# A minibinder against Serratia acyl carrier protein

The target is the acyl carrier protein of Serratia: MERSAFYEMLYDIIGNVRADSLSVLQTLKSESELHALDIHSLGLDSVEMFEMIGYIEEQCAIKIPDAQIFAFKTVGEIKRAVEVTNRLIV

The starting design is a minibinder of 65 residues: MLRKKIAKLRELLVGRGFSPEVIEVFDRAANEQKRKFAPDSATEEQIPDVLWWILGKIFEAFNAQ

A model of the two together, with the target as the first chain:
């Protein structure tokens, strides 16, 4: 699988938050599978999910609105939020 | 342990600037779950479900504002 910068960032973050969940990422065969991945399938509890979002915000130097965090259902929705916000900050 | 996870989640929500009203909803939902589980009796398998249930209550309160 060709690995995007977003995939590699998420892989590192999940490794810090809940390394057991890395196997989910490792079985993905395409970026489309990553984007369709249900966030709950990562096996994170709510604490770990907010920690993951916080690491993403730190690495991308962005602030994801709280309302948007509650609305995320798939990894692709997180990526879209990062891409829209991050283009303004670099 | 459930109580440590609840405390951590509360800390994260406060740090993100959630309103006192939302945090009060969190505290009420958390206390309800704490009463269901005798001190530290929640299993490792039950903890994620409890935490997600509490967050669901926060989501409802957040949207009600």
């Amino acid at each position: 699988m060709e690995r995007s910068a977003f995939y590699e960032m998420l892989y590192d973050i999940i490794g810090n938050v809940r390394a057991d969940s890395l196997s989910v990422l490792q079985t993905l065969k395409s970026e489309s599978e990553l984007h369709a991945l249900d966030i709950h399938s990562l096996g994170l509890d709510s604490v770990e999910m907010f920690e993951m979002i916080g690491y993403i915000e730190e690495q991308c130097a962005i602030k994801i609105p709280d309302a948007q965090i509650f609305a995320f259902k798939t990894v692709g929705e997180i990526k879209r939020a990062v891409e829209v916000t991050n283009r303004l900050i670099v | 342990m459930l109580r440590k996870k609840i405390a951590k989640l509360r800390e994260l929500l406060v740090g993100r600037g959630f309103s006192p009203e939302v945090i009060e909803v969190f505290d009420r939902a958390a206390n309800e779950q704490k009463r269901k589980f005798a001190p530290d009796s929640a299993t490792e398998e039950q903890i994620p479900d409890v935490l997600w249930w509490i967050l669901g209550k926060i989501f409802e309160a957040f949207n009600a504002q």

The site on the target combines hydrophobic and acidic surfaces. Val47, Met49, Phe50 and Phe70 offer nonpolar side chains, flanked by Asp45, Glu48 and Glu51 at one end and by Glu57, Asp66 and the basic Lys63 at the other. The binder faces this site with its first and third helices and a loop residue, Phe18.

All structures and binding changes described here come from computation, not from laboratory measurement. Each variant is made from the best design so far and compared with it, and its mutations are carried forward only if it is predicted to be beneficial.

## The end of helix 1 and the periphery

The double mutation Arg16Asn and Ile58Val is predicted to be deleterious. Binder Arg16 lies against target Phe50, forms salt bridges with Glu57 and Asp66, and hydrogen-bonds to the backbone of Ile64, despite the like charge of Lys63 nearby. The short, neutral asparagine only grazes this region, while binder Val58 lacks the isoleucine's contact with target Phe70. The lost salt bridges are a plausible cause, but this variant cannot separate the two mutations.

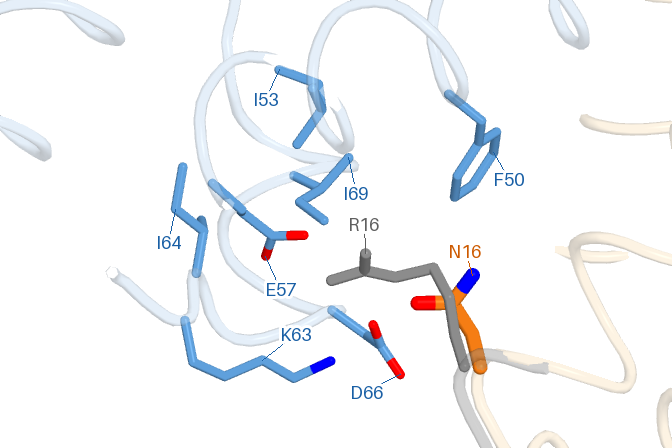
Arg16Asn, with the old side chain in gray, the new one in orange, and target residues including Phe50, Glu57 and Asp66 in blue. Dashes in these pictures mark polar contacts in a single prediction; the text follows the consensus of the predictions, so the two can differ.

Arg16Leu, made alone, is also predicted to be deleterious. Leucine still rests on target Phe50, and its backbone hydrogen-bonds to Lys63, but both salt bridges disappear. Farther along helix 1, binder Lys5 loses its bridge to target Glu48. New packing by binder Leu9 and Leu12 apparently does not make up for the missing charge pairs.

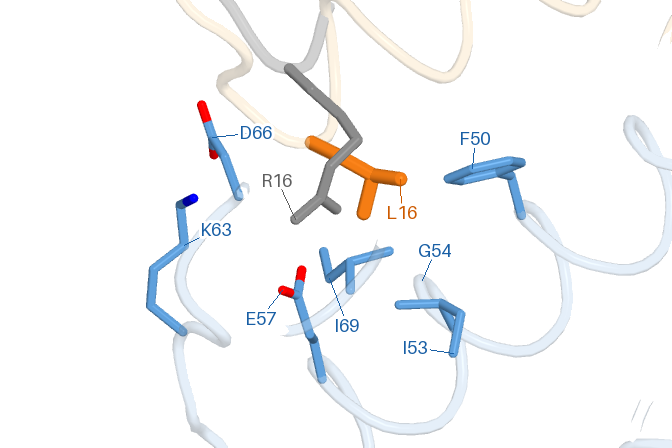
Arg16Leu beside target Phe50, Glu57, Lys63 and Asp66.

For Glu45Asp, the predicted effect is neutral. This binder loop position makes no lasting contact with the target as either residue, and the mutation preserves its charge.

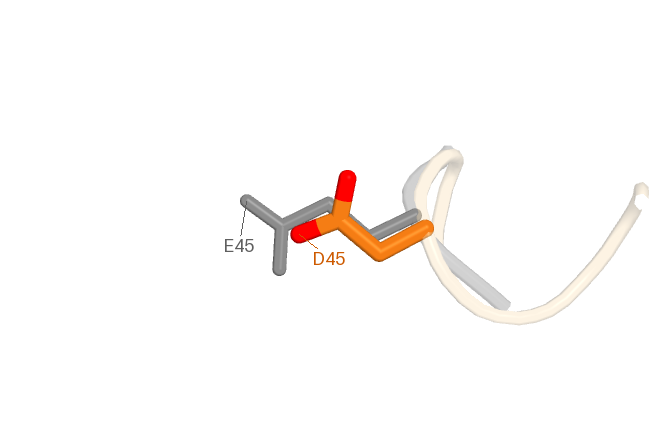
Glu45Asp in the binder, with no target residue near enough to be drawn.

## Around target Ser46, Val47 and Phe50

Together, Leu13Lys and Trp52Arg are predicted to be strongly deleterious. Binder Leu13 ordinarily touches target Phe50, while Trp52, in helix 3, spreads over target His40, Asp45, Ser46 and Met49 and hydrogen-bonds to the Leu44 backbone. The variant cannot be placed reliably on the target, so its contacts are unknown. Putting charges into two packing positions is probably costly, although the share of each is unresolved.

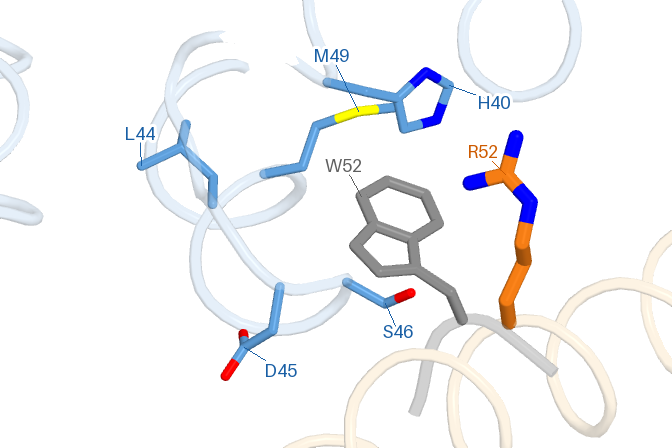
Trp52Arg with target His40, Leu44, Asp45, Ser46 and Met49.

The pair Arg3Leu and Lys8Arg, both in helix 1, is predicted to be beneficial. Binder position 3 has no stable target contact before or after. At position 8, arginine keeps the lysine's packing against target Val47 and adds a salt bridge to Glu51, perhaps through its longer reach and broader charged group. That bridge is the likelier explanation, though neither mutation is tested alone. Both enter the best design so far.

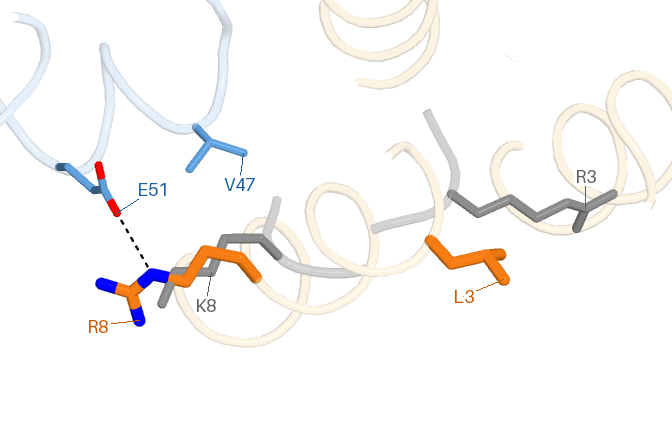
Lys8Arg and Arg3Leu, shown with target Val47 and Glu51.

Arg16Met has a strongly deleterious predicted effect. Methionine settles against target Phe50, Ile53 and Gly54 but has no charge to offer Glu57 or Asp66. Binder Lys5 also loses its contacts with target Asp45, Val47 and Glu48, suggesting that a change at one end of helix 1 disturbs the seating of the other.

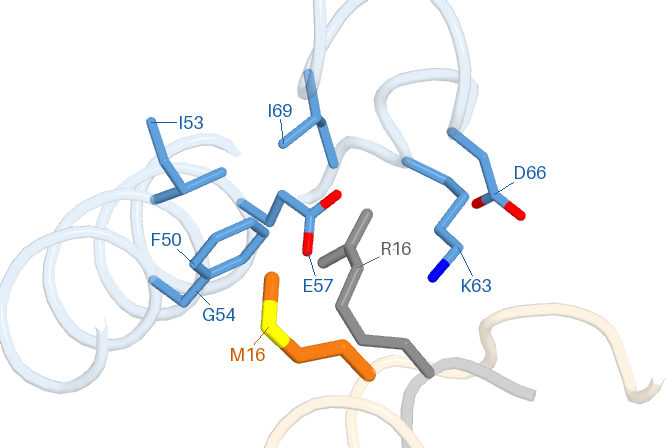
Arg16Met among target Phe50, Ile53, Gly54, Glu57 and Asp66.

Leu9Val is likewise predicted to be strongly deleterious. From the middle of helix 1, binder Leu9 meets target Ser46 and Val47. With valine, no dependable model of the complex emerges. Valine is shorter, branches close to the backbone and is less suited to helices, so either reach or helix stability may be responsible.

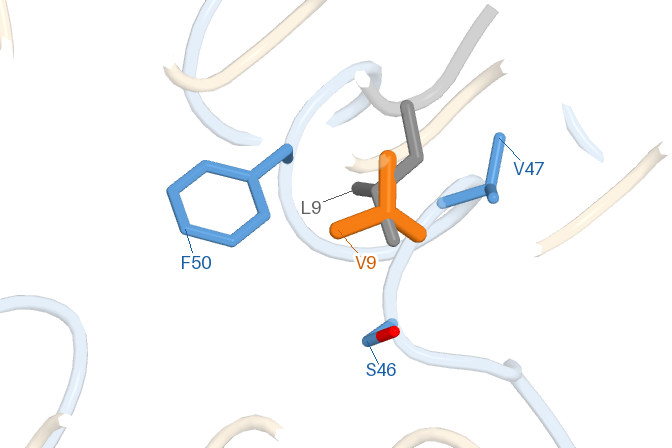
Leu9Val near target Ser46, Val47 and Phe50.

In helix 3, Leu51Met is predicted to be neutral. Methionine gives up the leucine's packing against target Asp45 but retains the backbone hydrogen bond to Ser46. Because that bond uses the main chain, it may tolerate another nonpolar side chain of similar size. The binder keeps Leu51.

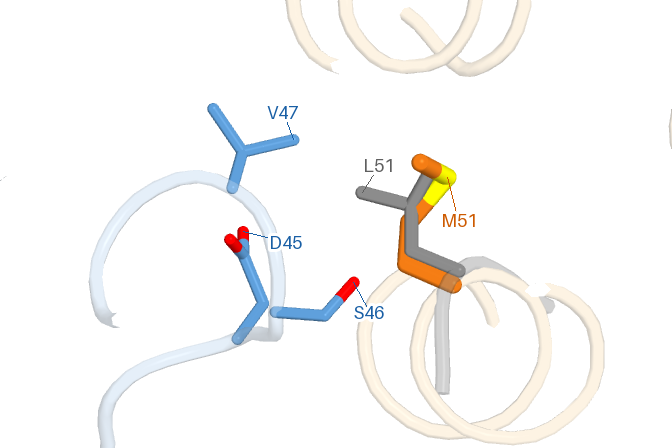
Leu51Met beside target Asp45, Ser46 and Val47.

Combining Arg16Val with Trp52Leu is strongly deleterious in the prediction. Valine trades the arginine's polar network for a contact with target Ile53, and leucine merely brushes target Ser46 where tryptophan covers a broad patch. Binder Lys5 loses its salt bridges as well. With both ends of the interface altered, neither mutation can be blamed alone.

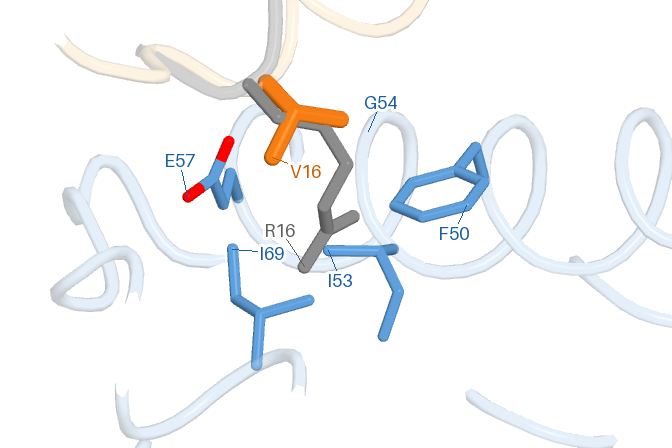
Arg16Val, with the old binder laid onto the new pose, near target Phe50, Ile53 and Glu57.

## The surface around target Phe70

The loop mutation Phe18Lys is predicted to be deleterious. Binder Phe18 lies against target Asp66 and Phe70. Lysine gains a salt bridge to Asp66 but leaves Phe70, and binder Phe62 also loses touch with target Ala67 and Phe70. Here the aromatic packing seems to be worth more than an extra charge pair.

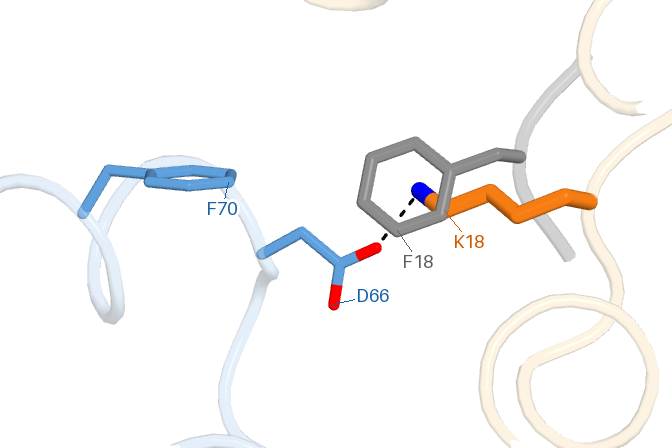
Phe18Lys with target Asp66 and Phe70.

Phe59Glu, in helix 3, is predicted to be strongly beneficial, and it joins the best design so far. Both side chains contact target Phe70, and glutamate forms no new salt bridge with the target. Elsewhere, binder Leu12 gains packing against target Glu51, while binder Leu9 and Trp52 each lose an interaction with target Ser46. These small shifts do not explain so large a gain.

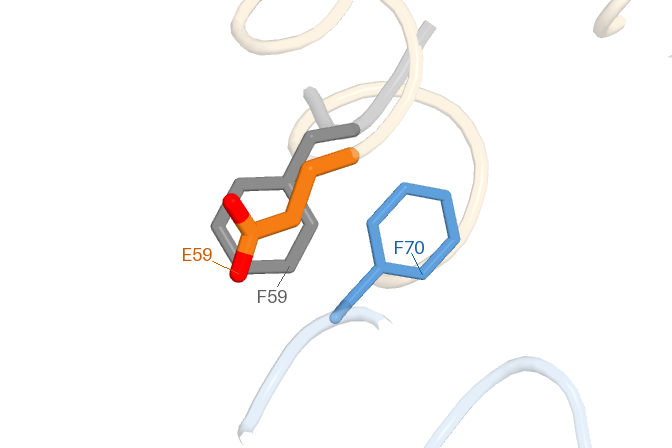
Phe59Glu next to target Phe70.

A variant carrying Pro48Asn and Leu55Tyr is predicted to be neutral. Binder Pro48 sits against target Asp45, whereas asparagine only skims Leu44 and Asp45. Tyrosine at binder position 55 meets the same target residues as leucine: Ser46, Phe50 and Phe70. Both helix 3 positions may be tolerant, or the two effects may cancel. Neither mutation is kept.

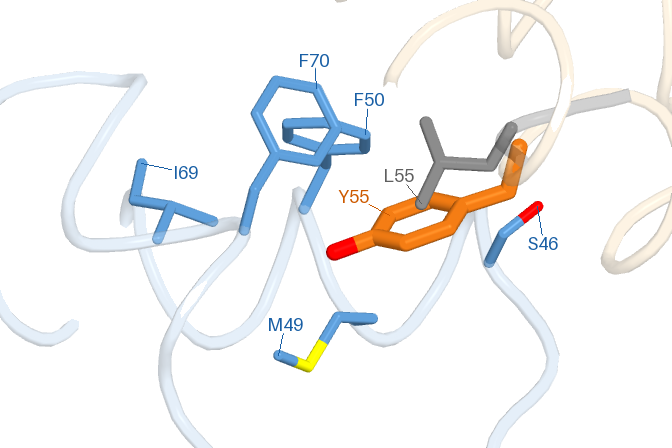
Leu55Tyr among target Ser46, Met49, Phe50, Ile69 and Phe70.

## The acidic flanks and the hydrophobic middle

Arg16Gln is predicted to be strongly deleterious. Glutamine hydrogen-bonds to target Glu57 and the Ile64 backbone, but it lacks the arginine's salt bridges and its packing against Phe50. Binder Lys5 again parts from target Val47 and Glu48. Since polar and nonpolar replacements both fare poorly, this position probably needs length and positive charge together.

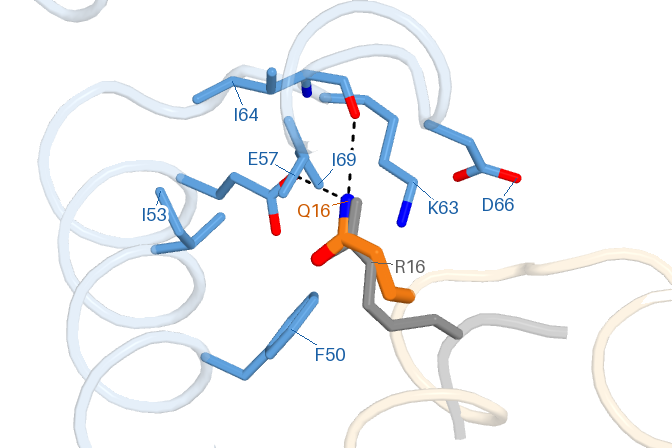
Arg16Gln near target Phe50, Glu57, Ile64, Asp66 and Ile69.

The prediction for Leu55Val is neutral, and leucine stays. Valine still reaches target Ser46, Phe50 and Phe70, and binder Ile58 gains packing against Phe70. Binder position 55 thus appears to maintain its contacts with side chains of quite different sizes.

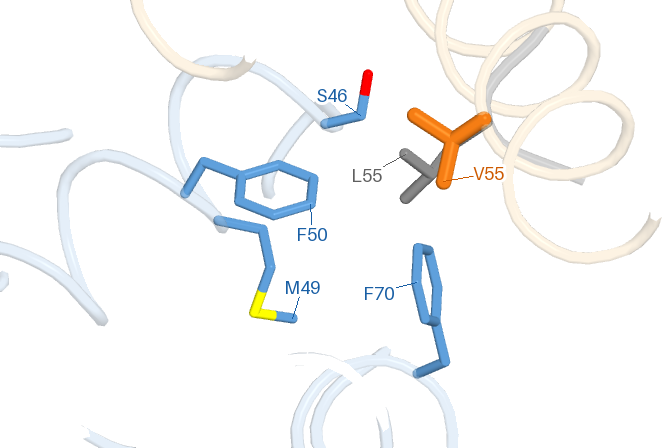
Leu55Val with target Ser46, Met49, Phe50 and Phe70.

Near the start of helix 1, Lys5Thr is predicted to be strongly deleterious. Binder Lys5 bridges target Asp45 and Glu48 and lies along Val47. Threonine, short and uncharged, retains only a glancing contact with Val47, and the backbone hydrogen bond from binder Leu51 to target Ser46 is lost too. The lysine seems to fasten this end of the helix much as Arg16 fastens the other.

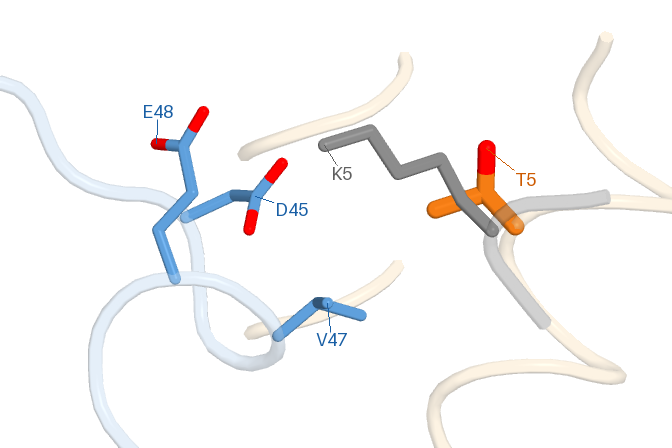
Lys5Thr beside target Asp45, Val47 and Glu48.

On its own, Ile58Val is predicted to be beneficial, and it is carried forward. In this background, either side chain at this helix 3 position makes only marginal contact with target Phe70. Binder Leu9 regains its packing against target Ser46, but the local contacts offer no clear explanation. The result suggests that Arg16Asn is the harmful partner in the earlier double mutation, although the backgrounds differ.

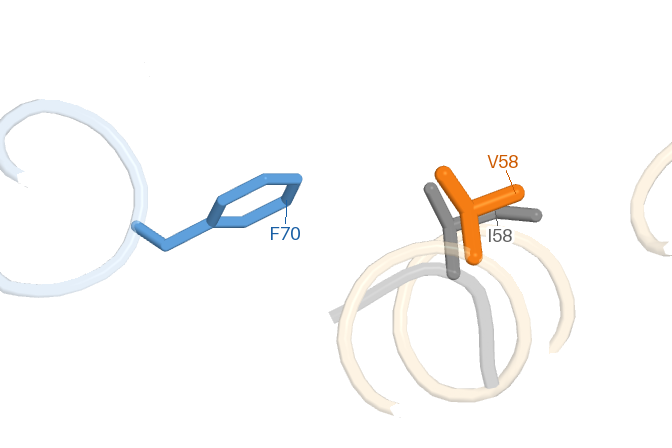
Ile58Val near target Phe70.

## The interface as a whole

The best design overall carries Arg3Leu, Lys8Arg, Ile58Val and Phe59Glu. Its interface is modelled with confidence, and it is predicted to bind far better than the starting design.

Its sequence is: MLLKKIARLRELLVGRGFSPEVIEVFDRAANEQKRKFAPDSATEEQIPDVLWWILGKVEEAFNAQ

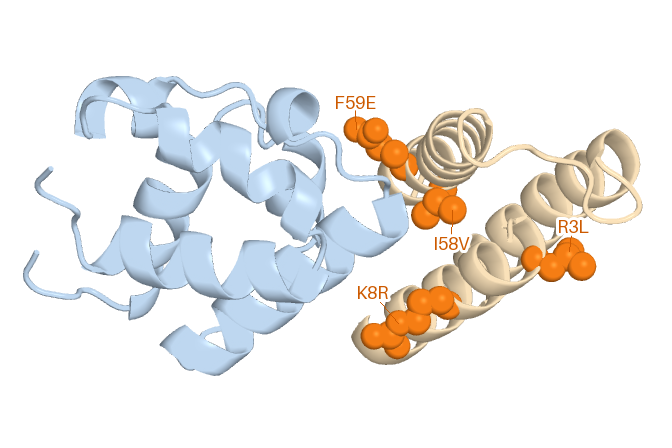
The final complex, with the target in pale blue, the binder in pale orange, and the side chains that differ from the start as orange spheres.

The predictions favor a binder that lays long, positively charged side chains along the target's acidic flanks. Binder Lys5 pairs with target Asp45 and Glu48, binder Arg8 with target Glu51, and binder Arg16 with target Glu57 and Asp66. Between these anchors, binder Leu9, Leu12 and Leu13 supply nonpolar cover for target Val47 and Phe50. Aromatic rings complete the interface, with binder Trp52 over the target's His40, Ser46 and Met49, and binder Phe18 and Phe62 against target Asp66 and Phe70.

The models argue against uncharged residues at binder positions 5 and 16, valine at 9, lysine at 18, and positive charges placed together at 13 and 52. They allow more freedom at binder positions 45, 51 and 55. Beside target Phe70, they prefer valine at binder position 58 and glutamate at 59 to the larger hydrophobic residues these replace.